Tuning a minibinder against a protein-disulfide isomerase

The target is a protein-disulfide isomerase, or possibly one domain of it, from a bacterium of the FCB group. Its binding site surrounds a Trp-Cys-Ala-Pro-Cys motif, where a small hydrophobic surface borders charged and polar residues.

Target sequence: MKKWILLIVFLTISISAADDADKGTLTSIGQPVPEFSVVCIDDEECNIKQLRGKVVLINFFATWCAPCMAEMPELEKRIWRRYKNEDFVVISIGREHTTKQLKKFNKKKKFSFPIAADPDRKIYSLFAGQYIPRNYLIDKHGRIIYQSIGFDQDEFGVLIKTIENELK

Starting binder, 85 residues: QLPRLTPEEEEAFHDLGVLNERYKAGDDDAIDEIRAIIRALRDALGDPERRERGRSSYEDMDRSLDWLLRQLPRKGIPPDEEDAQ

Computed backbone of the complex, before any changes:
């Protein structure tokens, strides 16, 4: 009599909560960007559907977010000022902030890229349930080609290289 | 379900920004002050009832404070001695 012995190997995968990049993420690379409209703090409307033909960087932040505050000067200097005259736009969205709060914030910070309010978290919730900063790069056809959580210099360099490649 | 920060908590987050600029300018006393304010913010924001009503926002605030702590150098304390507390 031949007996089949089933050897089951349990692979234990240790996942750090800080390194689980897909926790709370609702979007996938290659999908169409969720549709939304916002009014920027300069009172111009930013409608994502009208931005086809441009590369779009969507940045989610809050004013109490230390990594966001470290990222935004780099975003201004290394991305926006460099590419703003190409087929490229930034929309930085203040999660859970009013337009009034973001106007006051930017009177002090003087960032020149578009900033918009998401006071009820409705726009952020199309993309994620948790974690900021978040960056989403949208190609000229309206598809997500890059997404990230948090801020570190190496990942920010990858974002810049991805923008450069799309603008060639 | 926006987190409702007290005026003291809002001031504490503002002070962290100012202290971080002092740290970047070489003021070592800013490091100890940053650590103290983060500890006080964690205590103030740690109320379970408060956190239940705004869980994801308070967890993101925790991650923001953790990120700031990780930017600070170790003040000559070996990791093993720090972990032994």

The binder lays its fourth helix across the target's Trp64, Ala66 and Pro67, also reaching Arg95, Glu96, Arg121 and Tyr131. Its first helix meets Trp64 as well. Every structure and every change in binding described here is computed, not measured. Each mutant is made from, and compared with, the current lead, which at first is the starting binder.

Mutant 1. Three substitutions go into the binder's fourth helix: Glu59 to Asn, Asp60 to Asn and Leu68 to Phe. Glu59 and Leu68 graze the target's Gln130 and Ala66, respectively, while Asp60 rests against Trp64, forms a salt bridge with Arg95 and hydrogen-bonds to the Tyr131 backbone. Our calculations indicate that the trio strongly disfavors complex formation. No reliable pose emerges. The lost charge at position 60 is a suspect, but this mutant cannot separate the three changes.

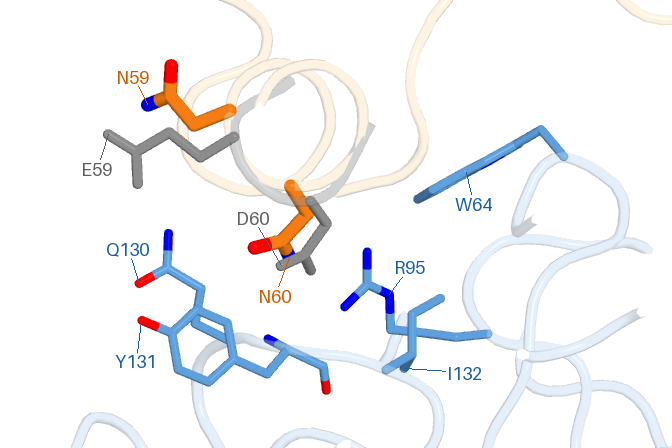
Asp60 to Asn and Glu59 to Asn, overlaid on the earlier pose near Arg95, Gln130 and Tyr131, with old side chains gray, new ones orange and target residues blue. Only one of the repeated predictions is pictured each time, with dashes for its possible hydrogen bonds; the discussion ignores those that don't recur across predictions.

Mutant 2. Ser64 to Met replaces a fourth-helix serine that sits against the target's Trp64 and Cys65 and hydrogen-bonds to the backbone of Trp64 and Ala66. Predicted binding worsens sharply, and the binder cannot be placed with confidence. Methionine has no hydroxyl and is probably too long for such close quarters.

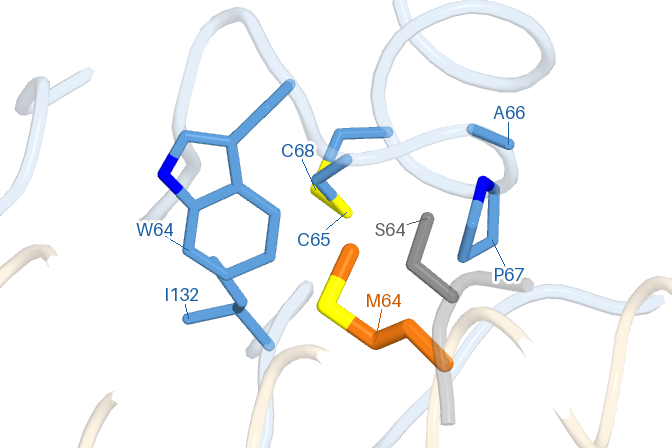
Ser64 to Met, overlaid on the earlier pose beside the target's Trp64, Cys65 and Ala66.

Mutant 3. Asp60 to Trp exchanges the binder's partner for the target's Arg95 and Tyr131 backbone for a large aromatic residue. In the model, the binder appears to bind much less tightly and has no dependable pose. An indole cannot form the salt bridge, and it likely crowds the target's Trp64.

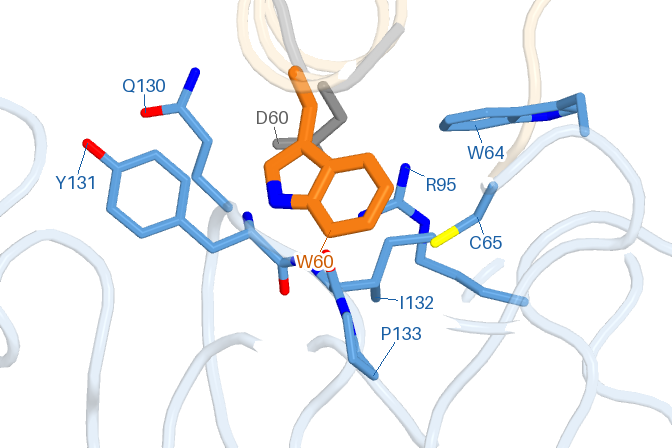
Asp60 to Trp, overlaid on the earlier pose among the target's Trp64, Arg95 and Tyr131.

Mutant 4. Ser56 to Leu changes a fourth-helix residue that hydrogen-bonds to the target's Arg121. The calculations indicate that this disfavors the complex. Leucine only brushes the target's Gly129 and Gln130, suggesting that a purely hydrocarbon side chain finds little in this polar corner to replace the hydrogen bond.

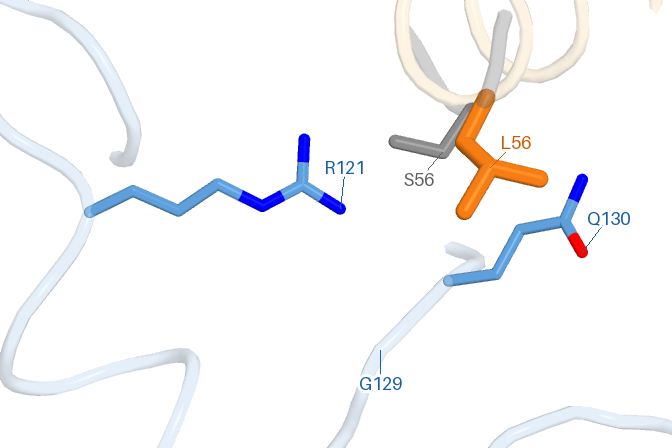
Ser56 to Leu near the target's Arg121, Gly129 and Gln130.

Mutant 5. Ser56 to Thr adds a methyl group to the same partner of the target's Arg121. Predicted binding holds. Threonine keeps the hydrogen bond and leans against the target's Gln130, so the retained hydroxyl seems sufficient and the methyl adds no clear benefit.

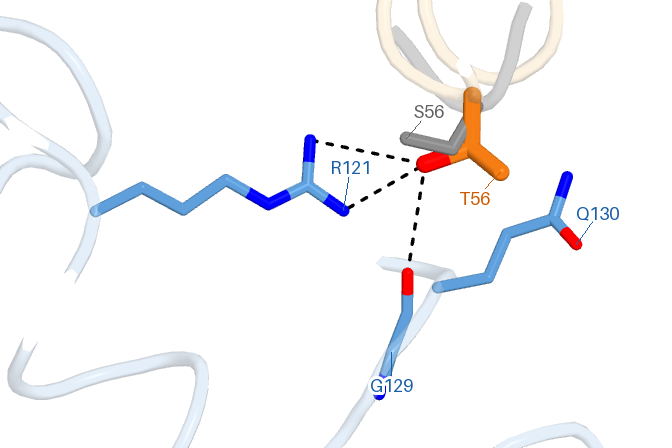
Ser56 to Thr with the target's Arg121, Gly129 and Gln130.

Mutant 6. Arg63 to Tyr replaces a fourth-helix residue that lies against the target's Tyr131 and hydrogen-bonds to it. The modelled binder appears to bind about as tightly as before. Tyrosine makes only glancing contact with the target's Pro67, Ile132 and Gly150, which suggests that the arginine's hydrogen bond is dispensable.

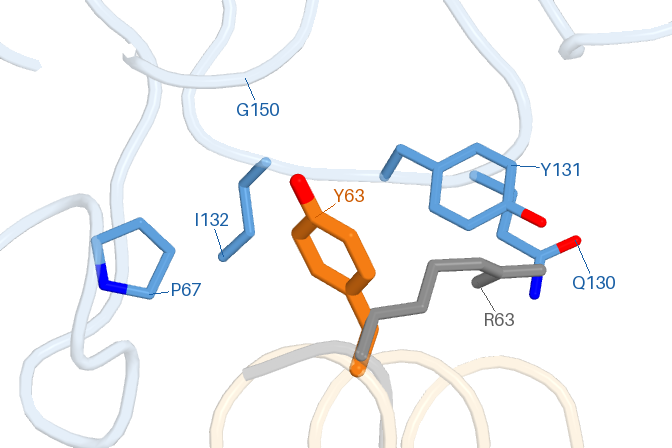
Arg63 to Tyr amid the target's Pro67, Tyr131, Ile132 and Gly150.

Mutant 7. Pro73 to Arg alters a position in the fourth helix that has no lasting contact with the target. Our calculations indicate that it favors complex formation, and this mutant becomes the current lead. Arg73 also stays clear of the target, but the binder's Arg63 gains a hydrogen bond to the target's Gln130. Proline lacks the backbone NH used in helical hydrogen bonding, so removing it may steady the binding helix.

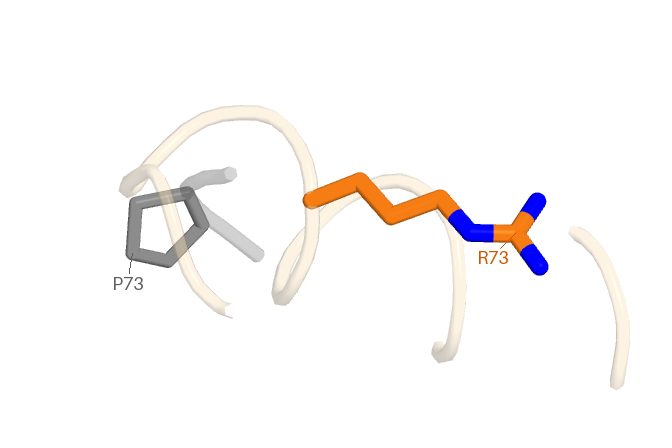
Pro73 to Arg, with no target residue near enough to draw.

Mutant 8. Glu81 to Pro falls in the binder's fifth helix, away from the interface. Computed binding holds, and the lead is unchanged. The proline makes no steady contact either, and any local distortion is presumably too remote to matter.

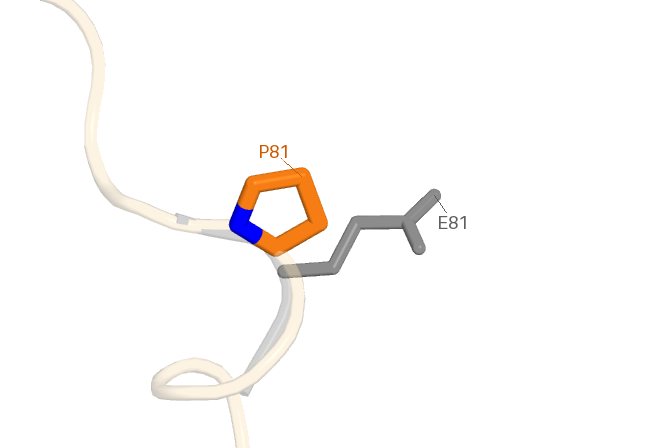
Glu81 to Pro, with the old binder overlaid on the new pose and no target residue within range.

Mutant 9. Gly54 to Ile, Ser56 to Glu and Arg63 to Ala come together. Gly54 sits in a loop off the interface, Ser56 hydrogen-bonds to the target's Arg121, and Arg63 to Gln130 and Tyr131. The binder is predicted to bind far less tightly. Ile54 stays out of contact, Glu56 forms a salt bridge with Arg121, and Ala63 loses touch with the target. Elsewhere, the binder's Ser57 lets go of Arg121 and its Leu5 meets Trp64. The new contacts evidently do not compensate, though no single substitution can be blamed.

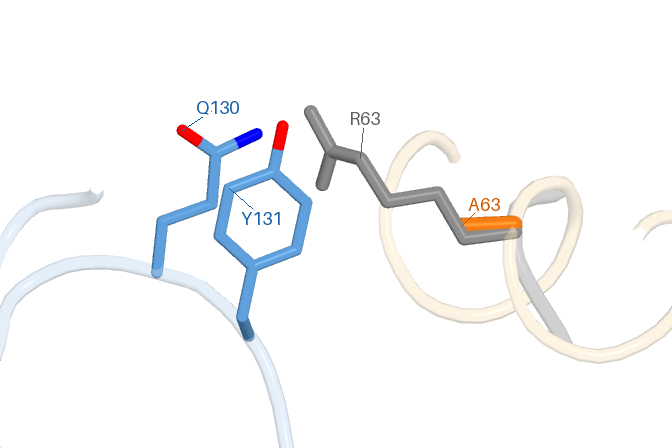
Arg63 to Ala beside the target's Gln130 and Tyr131.

Mutant 10. Asp60 to Asn, now on its own, turns the carboxylate facing the target's Arg95 into an amide. The calculations indicate that this heavily disfavors the complex, leaving no trustworthy pose. Asparagine is nearly the same size as aspartate, so the negative charge is probably what matters. This substitution could by itself account for mutant 1.

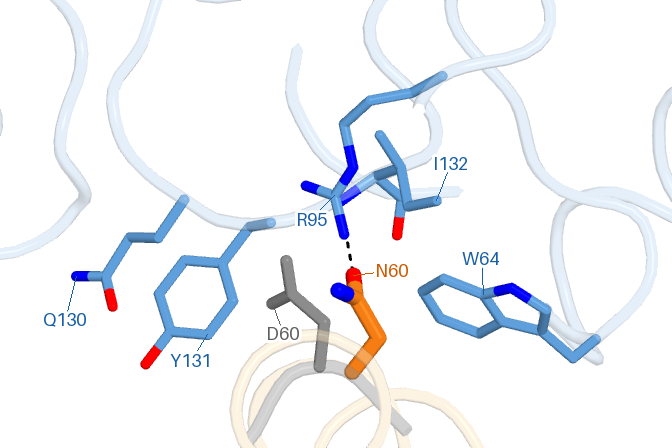
Asp60 to Asn near the target's Trp64, Arg95 and Tyr131.

Mutant 11. Glu10 to Asp shortens a first-helix side chain that just reaches the target's Gln101. Predicted binding holds. The aspartate no longer keeps up that contact, which was likely contributing little.

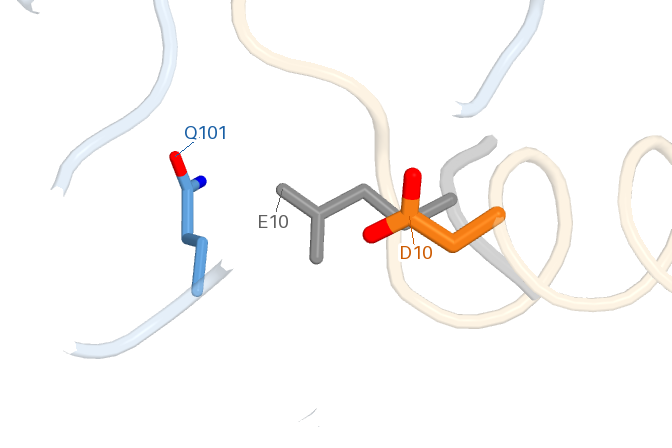
Glu10 to Asp and the target's Gln101.

Mutant 12. Leu68 to Val trims a fourth-helix residue that skims the target's Ala66. In the model, the binder appears to bind about as tightly. Valine still skims Ala66, although the binder's Ser64 stops packing against the target's Cys65. This edge position seems to tolerate a smaller hydrophobic residue.

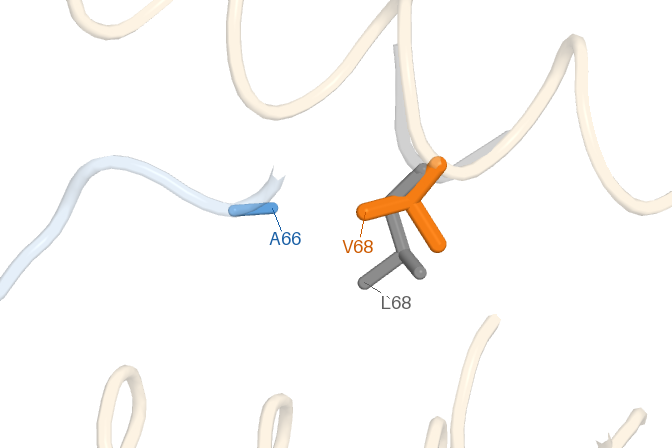
Leu68 to Val next to the target's Ala66.

Mutant 13. Glu59 to Ala removes a fourth-helix carboxylate in light contact with the target's Gln130. Our calculations indicate that this disfavors complex formation. Alanine touches Gln130 just as lightly, so the contacts do not explain the loss. The glutamate's charge or polarity may help in this arginine-bearing region of the target.

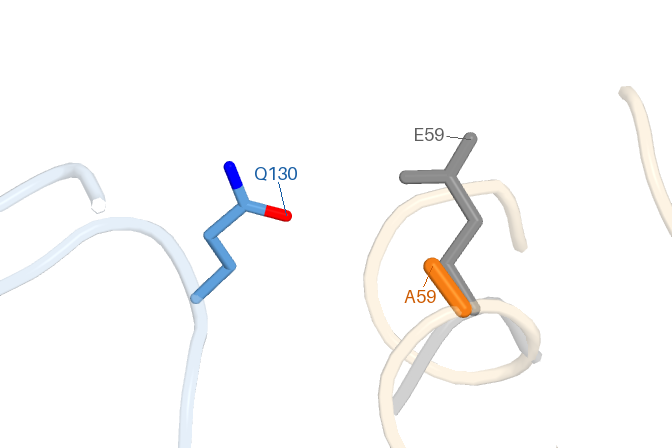
Glu59 to Ala beside the target's Gln130.

Mutant 14. Glu10 to Arg, Phe13 to Thr and Arg63 to Val span the first and fourth helices. Glu10 grazes the target's Gln101, Phe13 packs against Trp64, and Arg63 engages Gln130 and Tyr131. Predicted binding worsens greatly, with no convincing pose. Losing the aromatic ring beside Trp64 could be costly, as could two β-branched residues in helices, but the effects cannot be disentangled.

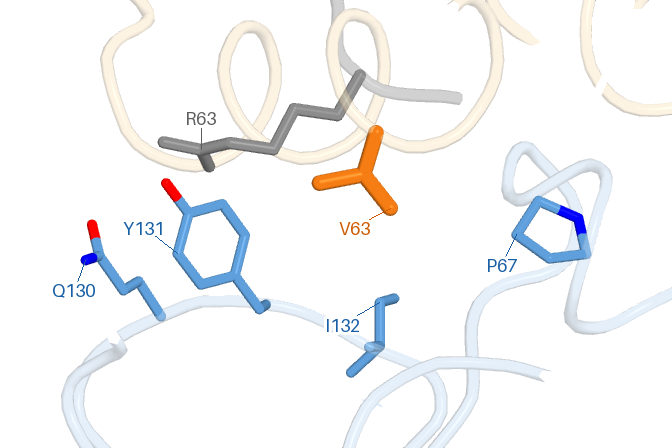
Arg63 to Val near the target's Pro67, Gln130 and Tyr131.

Mutant 15. Phe13 to His is combined with Lys24 to Ile, also in the first helix, and Pro78 to Ser, in a loop. Only Phe13 has a steady target contact, with Trp64. The modelled binder appears to bind much less tightly, and its pose shifts. His13 packs against and hydrogen-bonds to Trp64, which the binder's Leu16 and Asn20 now reach too, while Ile24 and Ser78 remain out of contact. Meanwhile, the binder's Leu2 leaves Glu96, and Arg63 loses its hydrogen bonds to Gln130 and Tyr131. A more polar ring may favor a poorer seating, though the other substitutions could contribute.

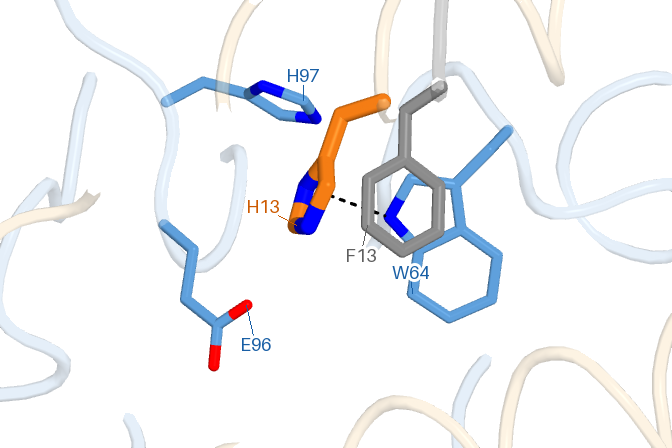
Phe13 to His near the target's Trp64, Glu96 and His97, with the old binder overlaid on the new pose.

Mutant 16. Gly17 to Asn adds a side chain at a first-helix position with no steady target contact. The calculations indicate that this favors the complex, making it the current lead, with Arg73 retained. Asn17 hydrogen-bonds to the backbone of the target's Thr63 and rests against Met69. It probably fills an unused gap, and replacing glycine may also firm up the helix.

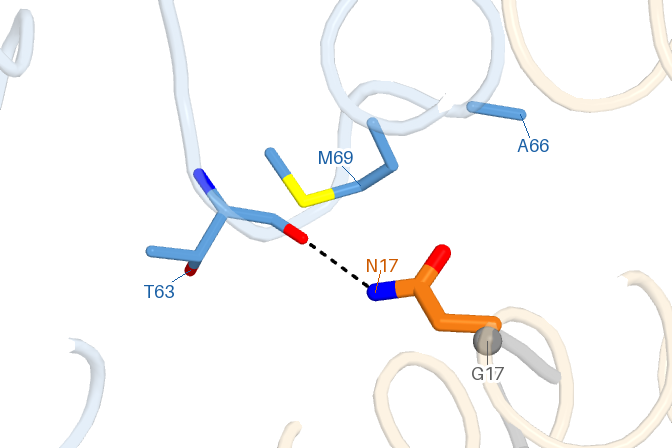
Gly17 to Asn with the target's Thr63, Ala66 and Met69.

Mutant 17. His14 to Gln, Arg53 to Val and Ser56 to Arg are made together. His14, in the first helix, packs against and hydrogen-bonds to the target's Lys108. Arg53 lies in a loop off the interface, and Ser56 hydrogen-bonds to Arg121. Predicted binding improves, and all three pass into the current lead. Gln14 lightly touches the target's Thr63 and Phe105, and Val53 makes no steady contact. Arg56 gives up Arg121 to lie along Gln130, hydrogen-bonding to it through its own backbone. That trade may help, but the credit belongs to the set.

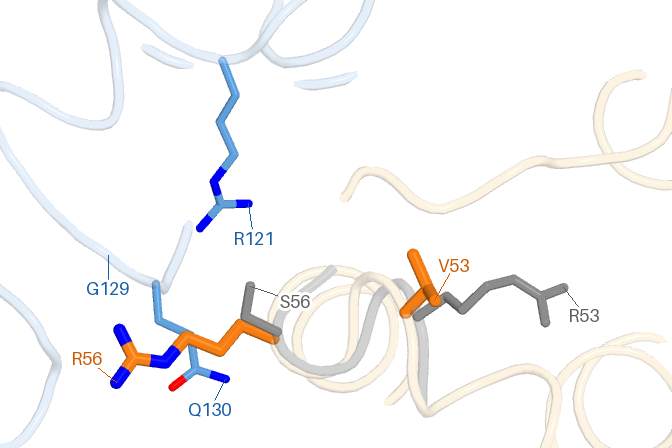
Ser56 to Arg and Arg53 to Val, with the target's Arg121, Gly129 and Gln130.

Mutant 18. Asp60 to Leu changes a residue that, in this lead, packs against the target's Trp64 and Tyr131 while keeping its salt bridge to Arg95 and hydrogen bond to the Tyr131 backbone. The binder is predicted to bind far less tightly, and no reliable pose is found. Leucine might suit the aromatic neighbors, but like asparagine and tryptophan it offers Arg95 no countercharge.

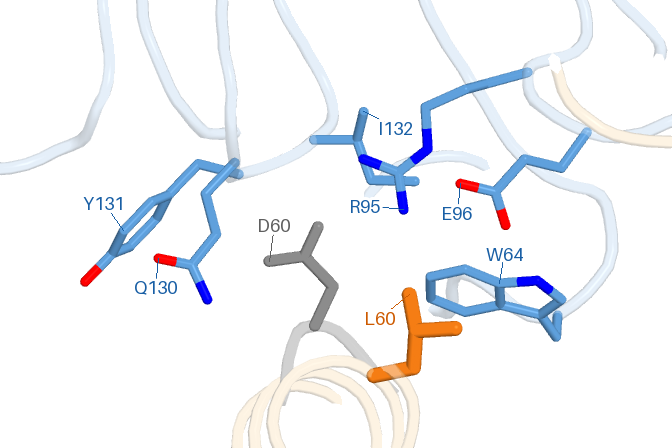
Asp60 to Leu, overlaid on the earlier pose among the target's Trp64, Arg95 and Tyr131.

The best design overall is mutant 17, carrying His14 to Gln, Gly17 to Asn, Arg53 to Val, Ser56 to Arg and Pro73 to Arg. It is predicted to bind far better than the starting binder, with a confidently modelled interface.

Final binder: QLPRLTPEEEEAFQDLNVLNERYKAGDDDAIDEIRAIIRALRDALGDPERREVGRRSYEDMDRSLDWLLRQLRRKGIPPDEEDAQ

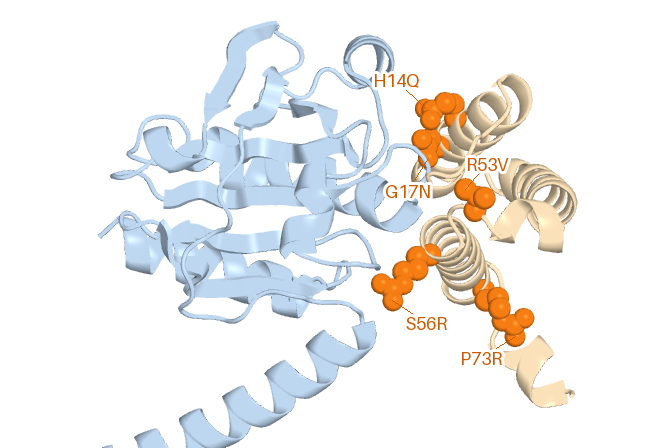
The final complex, with the target pale blue, the binder pale orange and side chains that differ from the start as orange spheres.

The predictions favor a binder that surrounds the target's Trp64 and pairs with the polar groups beside it. The clearest preference is for aspartate at binder position 60, facing the target's Arg95. Position 64 favors a small serine, able to reach the target's backbone, over methionine. The binder's Phe13 and Met61 pack against Trp64, Trp67 covers Ala66, Pro67 and Ala70, and Ser57 and Leu2 meet Glu96 and Arg121. Of these five, only Phe13 is varied, always with other changes and always with a large predicted loss.

Around that core, the models favor asparagine at binder position 17 and glutamate at 59, which in the final design hydrogen-bonds to the target's Gln130. Position 56 accepts serine, threonine or, with its accompanying substitutions, arginine. Position 63 accepts arginine or tyrosine, while smaller residues there appear only in combinations that fare poorly. The predictions argue against leucine at 56, proline at 73, added bulk at 64 and, most consistently, losing the negative charge at 60.